User: The site centers on a leucine in a short helix of the target, a nuclear transport factor 2 family protein from Alphaproteobacteria. How does this 64-residue minibinder meet it?

Target sequence: MDAEAVFRIEHACARLIRHYANLNDAGRWEDVADLYTEDAIFCRPSAPDEEIHGRAAILSSFLARPGRMTCHLVTNIVVDVASDREAAAFSRIVLYQADPAPDGPVARHTLAQPLIGTFTDRLVLLKAGWRFSERRGSLTIR

Starting binder: SEEEKEEEQRMLLEVVEEELAKAKSEGRSETVIEAFELLRRMIREGELKPTREELKQRLQAMFN

Structure prediction before any mutation:
Amino acid sequence: MDAEAVFRIEHACARLIRHYANLNDAGRWEDVADLYTEDAIFCRPSAPDEEIHGRAAILSSFLARPGRMTCHLVTNIVVDVASDREAAAFSRIVLYQADPAPDGPVARHTLAQPLIGTFTDRLVLLKAGWRFSERRGSLTIR
Amino acid sequence: SEEEKEEEQRMLLEVVEEELAKAKSEGRSETVIEAFELLRRMIREGELKPTREELKQRLQAMFN
């Protein structure tokens, strides 16, 4: 695979990881679920040993969350291209949470100190574009 | 109390049943339909965490 193709795949996968965080914080749960393959595996950072199997179950898990405003900052994204249709990635997250603001979109206070975690991902190229086949979260610092 | 848990369960079931019927009537994707069915199961098992109003707002937002 030539260097330009590797660079484009790295860019597409890194964009997907950043886009996921923005959709997640916006509460756009159907759009977040669409970033997964139909049979994808997701592990929440807070419960890394609990595999959630399938796009519908992943969507259901987001819809079932307690009500909180969130801000996920994503950094240290490394994408390893395996082929023209398959990649792996690692990233770190910094998660700030707050109670919903009754008078607007801006929270006044955070609930706690930020959570520091990681995602270890597998990504595949489908007809509709790159999708997560696995997203495995873990917490590092609480 | 057991009575308070059963009432909360009923109210949450009411919300998800209404939105599930709407999703089916509007021809929403299999992913959305199955996700709502899974939520219904979670409610029956006492596992759902959001309030009734939060759940309603989330499910209704998916129709836009």

Model: That leucine is the target's Leu63, contacted by binder Phe36, Leu39, Arg58, Leu59 and Met62. The binder's second helix lies along target Arg55 to Ala64, a loop passes Ala64 and Pro66, and the third helix reaches the backbone beyond Leu63. All structures and binding outcomes here are predictions, with no measured affinities behind them.

User: What happens with tryptophan in place of Pro50, a binder loop residue resting against target Ala64?

Model: Predicted binding is reduced. Tryptophan reaches both Leu63 and Ala64, but binder Lys49 loses target Pro66, and binder Arg58 stops packing against Leu63. The large ring probably crowds its neighbors.

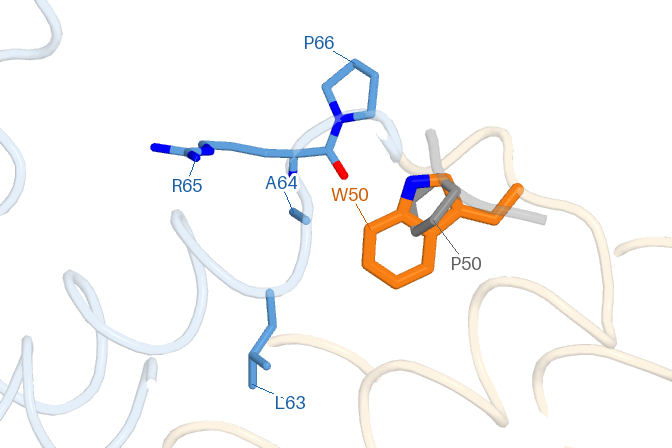
Tryptophan in place of Pro50 near target Leu63 to Pro66, with the old side chain gray, the new one orange and target residues blue. Here and below, any dashes link polar atoms that lie close in one sampled model; a bond that most other predictions lack is treated as absent in the text.

User: Binder Leu38 covers target Ala56, Ala57 and Ser60, while binder Leu59 touches Leu63. What about glutamate in place of Leu38 with arginine in place of Leu59?

Model: The pair is expected to reduce affinity sharply. Glu38 keeps only Ser60, Arg59 has no stable contact, and binder Lys49, Pro50 and Arg58 lose packing. Charges likely suit these largely nonpolar surfaces poorly, though the two effects cannot be separated.

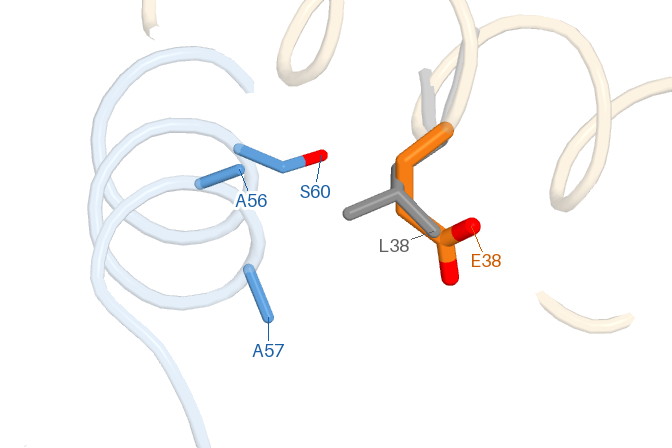
Glutamate in place of Leu38, with target Ala56, Ala57 and Ser60.

User: The next step puts tyrosine in place of Arg58. This binder arginine leans on target Leu63 and hydrogen-bonds to the backbone of Leu63, Arg65 and Pro66.

Model: The variant scores far below the best design so far. Tyrosine merely grazes Gly67, and binder Lys49 and Leu59 also lose their contacts. Arginine can donate hydrogen bonds to several carbonyls exposed at a helix end, which a rigid ring with one hydroxyl probably cannot match.

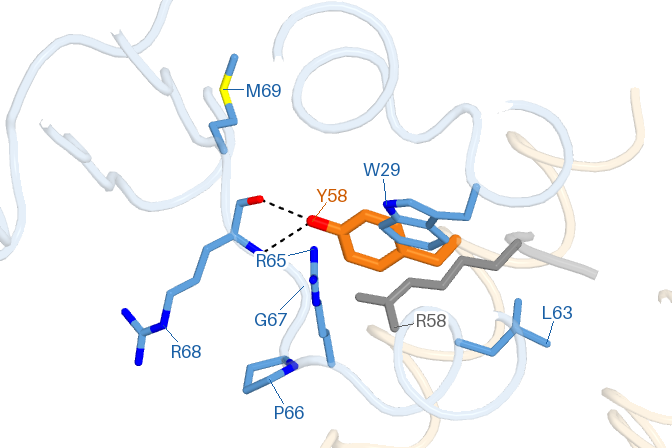
Tyrosine in place of Arg58, with target Trp29, Leu63 and Arg65 to Met69.

User: And glutamine in place of Arg58, together with valine in place of Ala35, which sits against target Leu59 and Ser60?

Model: This is computed to be strongly unfavorable. No reliable bound arrangement emerges, so new contacts cannot be described. Glutamine may be too short to reach the backbone, or valine too bulky where the helices meet, but neither is tested alone.

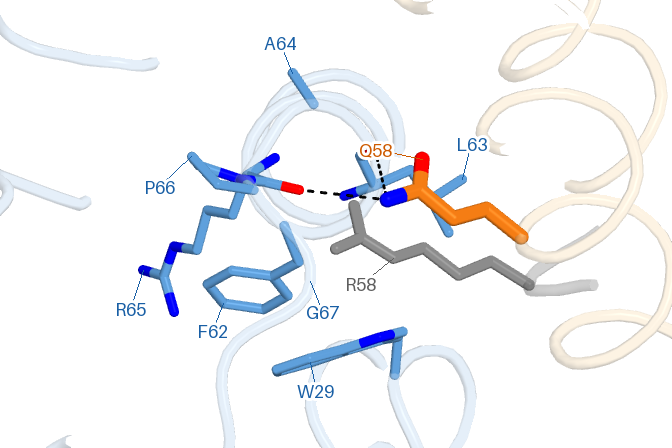
Glutamine in place of Arg58, with target Trp29 and Phe62 to Gly67.

User: Binder Glu34, in the second helix, touches target Ala56. How does aspartate in place of Glu34 fare?

Model: Predicted binding is essentially unchanged. The shorter side chain only brushes Ala56, suggesting that this contact contributes little. The starting design remains the best design so far.

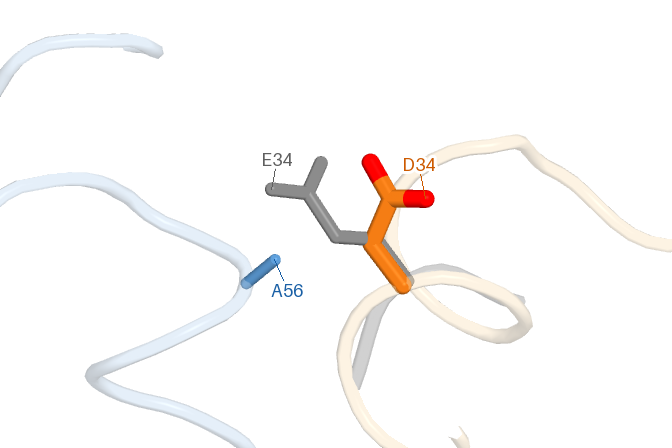
Aspartate in place of Glu34, beside target Ala56.

User: In the binder's third helix, Glu54 skims target Gly67 and Leu59 meets Leu63. What about proline in place of Glu54 plus methionine in place of Leu59?

Model: Together they are expected to reduce affinity. Neither new residue holds a contact, and the binder shifts: Leu39 and Pro50 leave target Ala64, and Lys49 leaves Pro66. Proline lacks a backbone amide hydrogen and may disturb the helix, although methionine could also contribute.

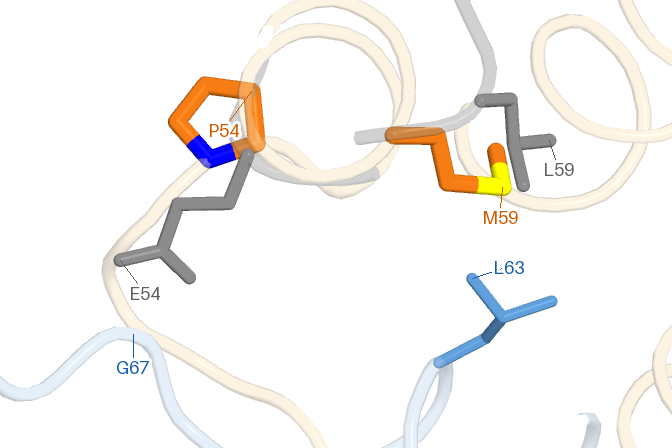
Proline in place of Glu54 and methionine in place of Leu59, with target Leu63 and Gly67.

User: Back at the binder proline lying against target Ala64, what does alanine in place of Pro50 do?

Model: Predicted binding is improved, and this becomes the best design so far. Alanine only lightly touches Ala64 and Arg65, but binder Glu54 gains a hydrogen bond to the backbone of target Gly67. A small residue without a ring may let the loop and neighboring helix settle better, which also fits the tryptophan result.

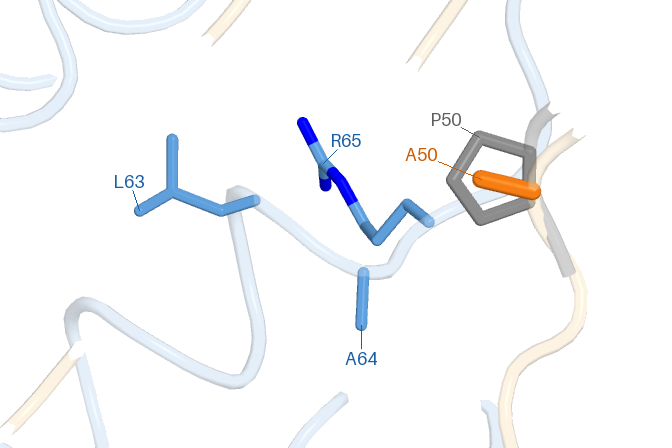
Alanine in place of Pro50, with target Leu63, Ala64 and Arg65.

User: With Ala50 carried forward, binder Met62 lies against target Glu30 and Leu63. What about glutamine in place of Met62?

Model: It scores below the best design so far. Glutamine hydrogen-bonds to the backbone of Gly27, Trp29 and Glu30 and contacts Trp29 and Leu63. Those bonds may not repay the cost of stripping water from a polar amide in a spot that suits nonpolar side chains.

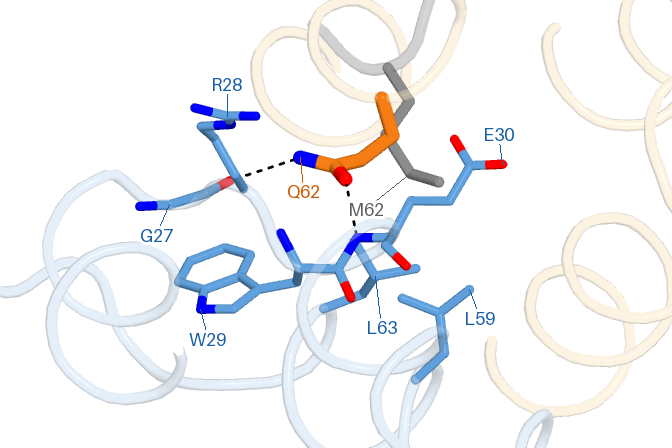
Glutamine in place of Met62, with target Gly27 to Glu30, Leu59 and Leu63.

User: Arg28, in a binder loop, forms a salt bridge with target Glu30. How does tyrosine in place of Arg28 compare?

Model: The mutation is computed to be unfavorable. Tyrosine finds no lasting contact, and removing the positive charge near Glu30 is the likely cost.

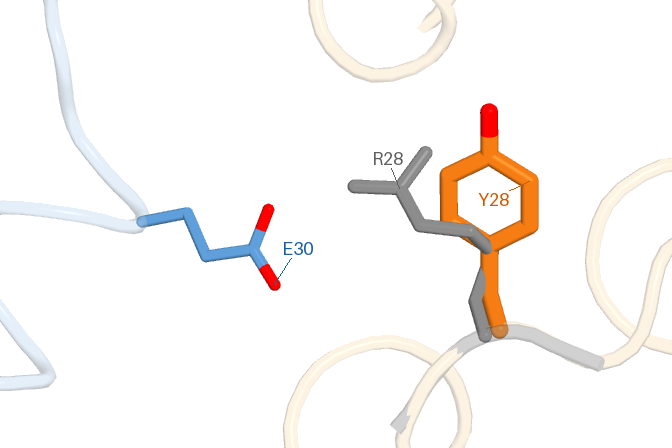
Tyrosine in place of Arg28, near target Glu30.

User: Binder Leu48 touches target Ala64 from the loop, and binder Leu59 touches Leu63. What follows from aspartate in place of Leu48 and valine in place of Leu59?

Model: Predicted binding is greatly reduced, and the binder's placement becomes uncertain. Aspartate would bring charge to a nonpolar contact, while valine is shorter than leucine and less suited to helices. Either could be responsible.

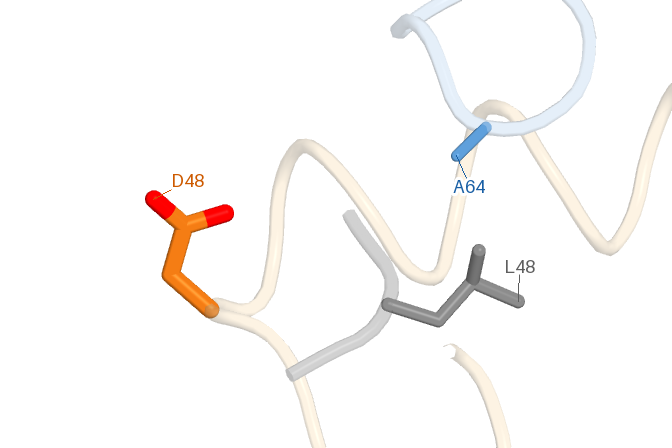
Aspartate in place of Leu48 near target Ala64, with the variant laid onto the earlier design's pose.

User: The binder has its own Glu30, in the second helix, with no steady target contact. What about lysine in place of Glu30?

Model: It scores about level with the best design so far and is not kept. Lysine forms a salt bridge with target Glu38, but an exposed ion pair at the rim probably gains little over contact with water.

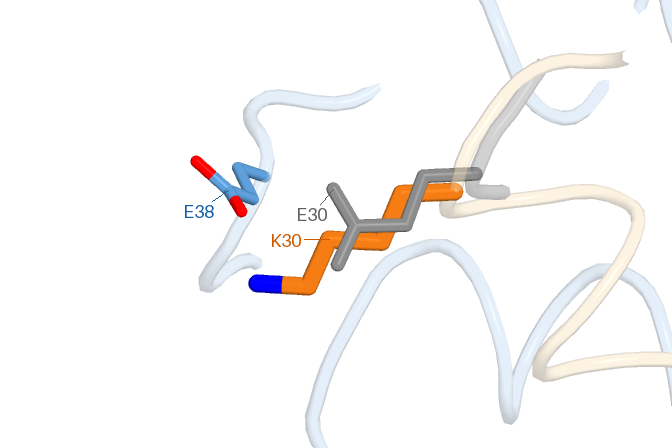
Lysine in place of binder Glu30, with target Glu38.

User: And isoleucine in place of Met62, the binder residue against target Glu30 and Leu63?

Model: No real change in affinity is expected. Isoleucine keeps the same partners, so another nonpolar side chain of similar size appears to serve equally well. Methionine stays.

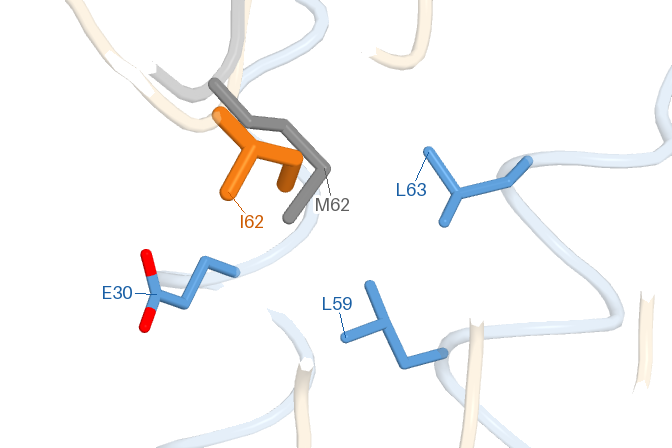
Isoleucine in place of Met62, with target Glu30, Leu59 and Leu63.

User: What if the binder has valine in place of Glu34, where glutamate meets target Ala56?

Model: The mutation is computed to be roughly neutral and is not carried forward. Valine also rests on Ala56. Taken with aspartate, this suggests that neither charge nor length matters much here.

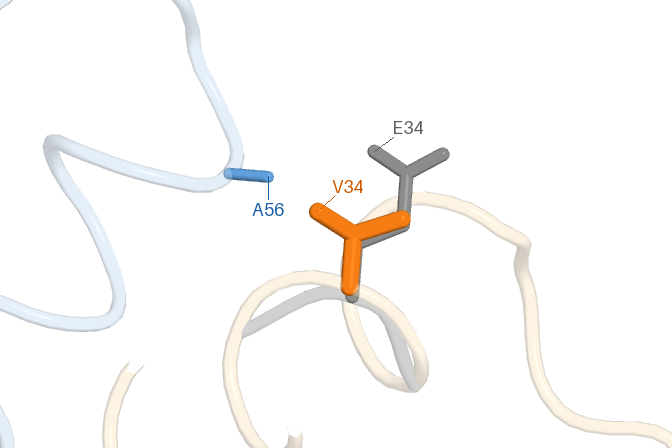
Valine in place of Glu34, beside target Ala56.

User: Binder Ala50 just brushes target Ala64 and Arg65. How does glycine in place of Ala50 do?

Model: Predicted binding is about the same, so alanine stays. Glycine has no persistent contact, and binder Met62 gains target Trp29. Meanwhile binder Arg28 loses its salt bridge, Thr31 loses Ala56 and Lys49 loses Pro66. The contacts do not explain the even result, though it fits a preference for small, ring-free residues here.

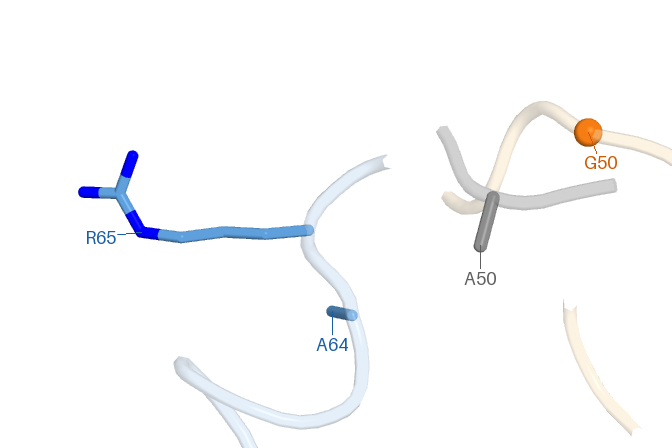
Glycine in place of Ala50, with target Ala64 and Arg65.

User: Leu39, in the binder's second helix, sits against target Leu63 and Ala64. What about arginine in place of Leu39?

Model: A large loss of affinity is expected. The prediction yields no dependable binding position. Arginine would put a long, charged side chain into the nonpolar center of the interface, probably disrupting its packing.

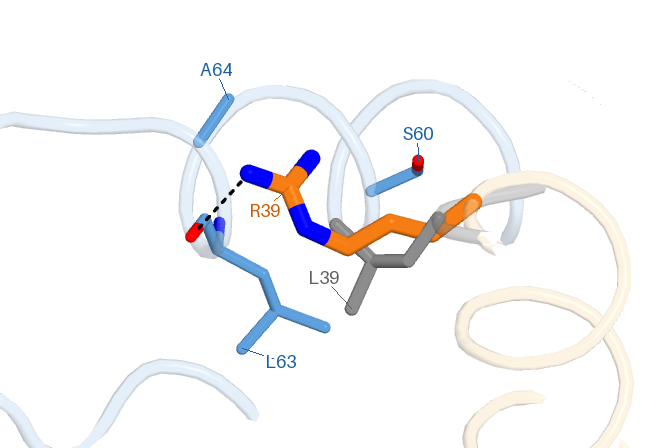
Arginine in place of Leu39, with target Ser60, Leu63 and Ala64.

User: Binder Lys49 touches target Pro66, and binder Met62 touches Glu30 and Leu63. What happens with glycine in place of Lys49 and phenylalanine in place of Met62?

Model: This step is computed to be favorable, and both mutations are kept. Gly49 makes a backbone-to-backbone hydrogen bond with target Ala64. Phe62 covers target Glu30, Leu59 and Leu63, while the binder's Leu59 loses its contact with Leu63. Glycine may let the loop turn closer, and the ring may fill the nonpolar patch more fully, but neither can be credited alone.

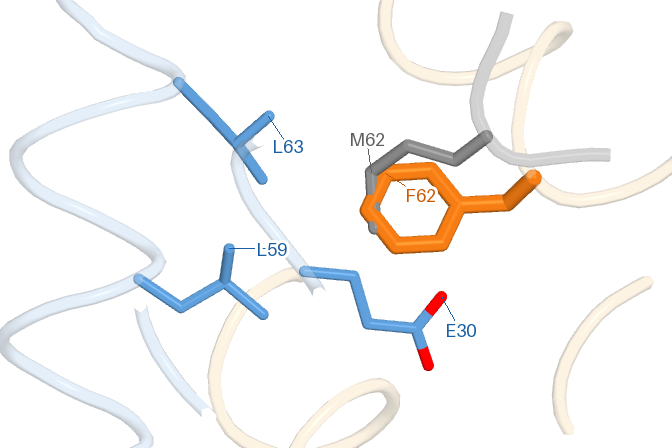
Phenylalanine in place of Met62, with target Glu30, Leu59 and Leu63.

User: Which design is best overall?

Model: The one carrying Gly49, Ala50 and Phe62. Its predicted binding is greatly improved over the start, and its interface is modelled with confidence.

Final binder: SEEEKEEEQRMLLEVVEEELAKAKSEGRSETVIEAFELLRRMIREGELGATREELKQRLQAFFN

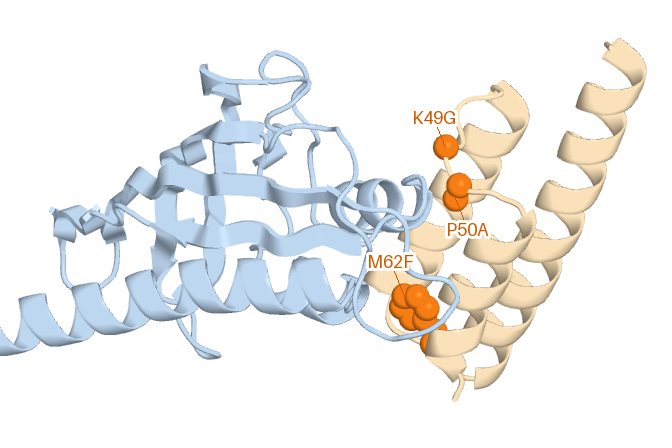
The whole final complex, with the target pale blue, the binder pale orange and side chains that differ from the start as orange spheres.

User: What does this target want from a binder?

Model: The predictions favor nonpolar cover for the target helix around Leu63 and Ala64. Binder Ala35, Phe36, Leu38, Leu39, Met42 and Leu48 supply it, along with a hydrophobic residue at position 62, where methionine and isoleucine are comparable and phenylalanine appears in the best design.

They also favor arginine at binder position 58 for the backbone at that helix's end, and Arg28 near target Glu30, although the glycine variant at position 50 tolerates losing that bridge. Small loop residues seem to help backbone pairing: in the final model, binder Gly49 and Ala50 both hydrogen-bond to target Ala64, while binder Glu54 bonds to Gly67. Binder positions 30 and 34 accept the replacements tried.

The predictions disfavor arginine at binder position 39, tyrosine at 28 or 58, tryptophan at 50 and glutamine at 62. Charges at 38, 48 or 59, valine at 35 and proline at 54 also look risky, though each appears only in a paired mutation.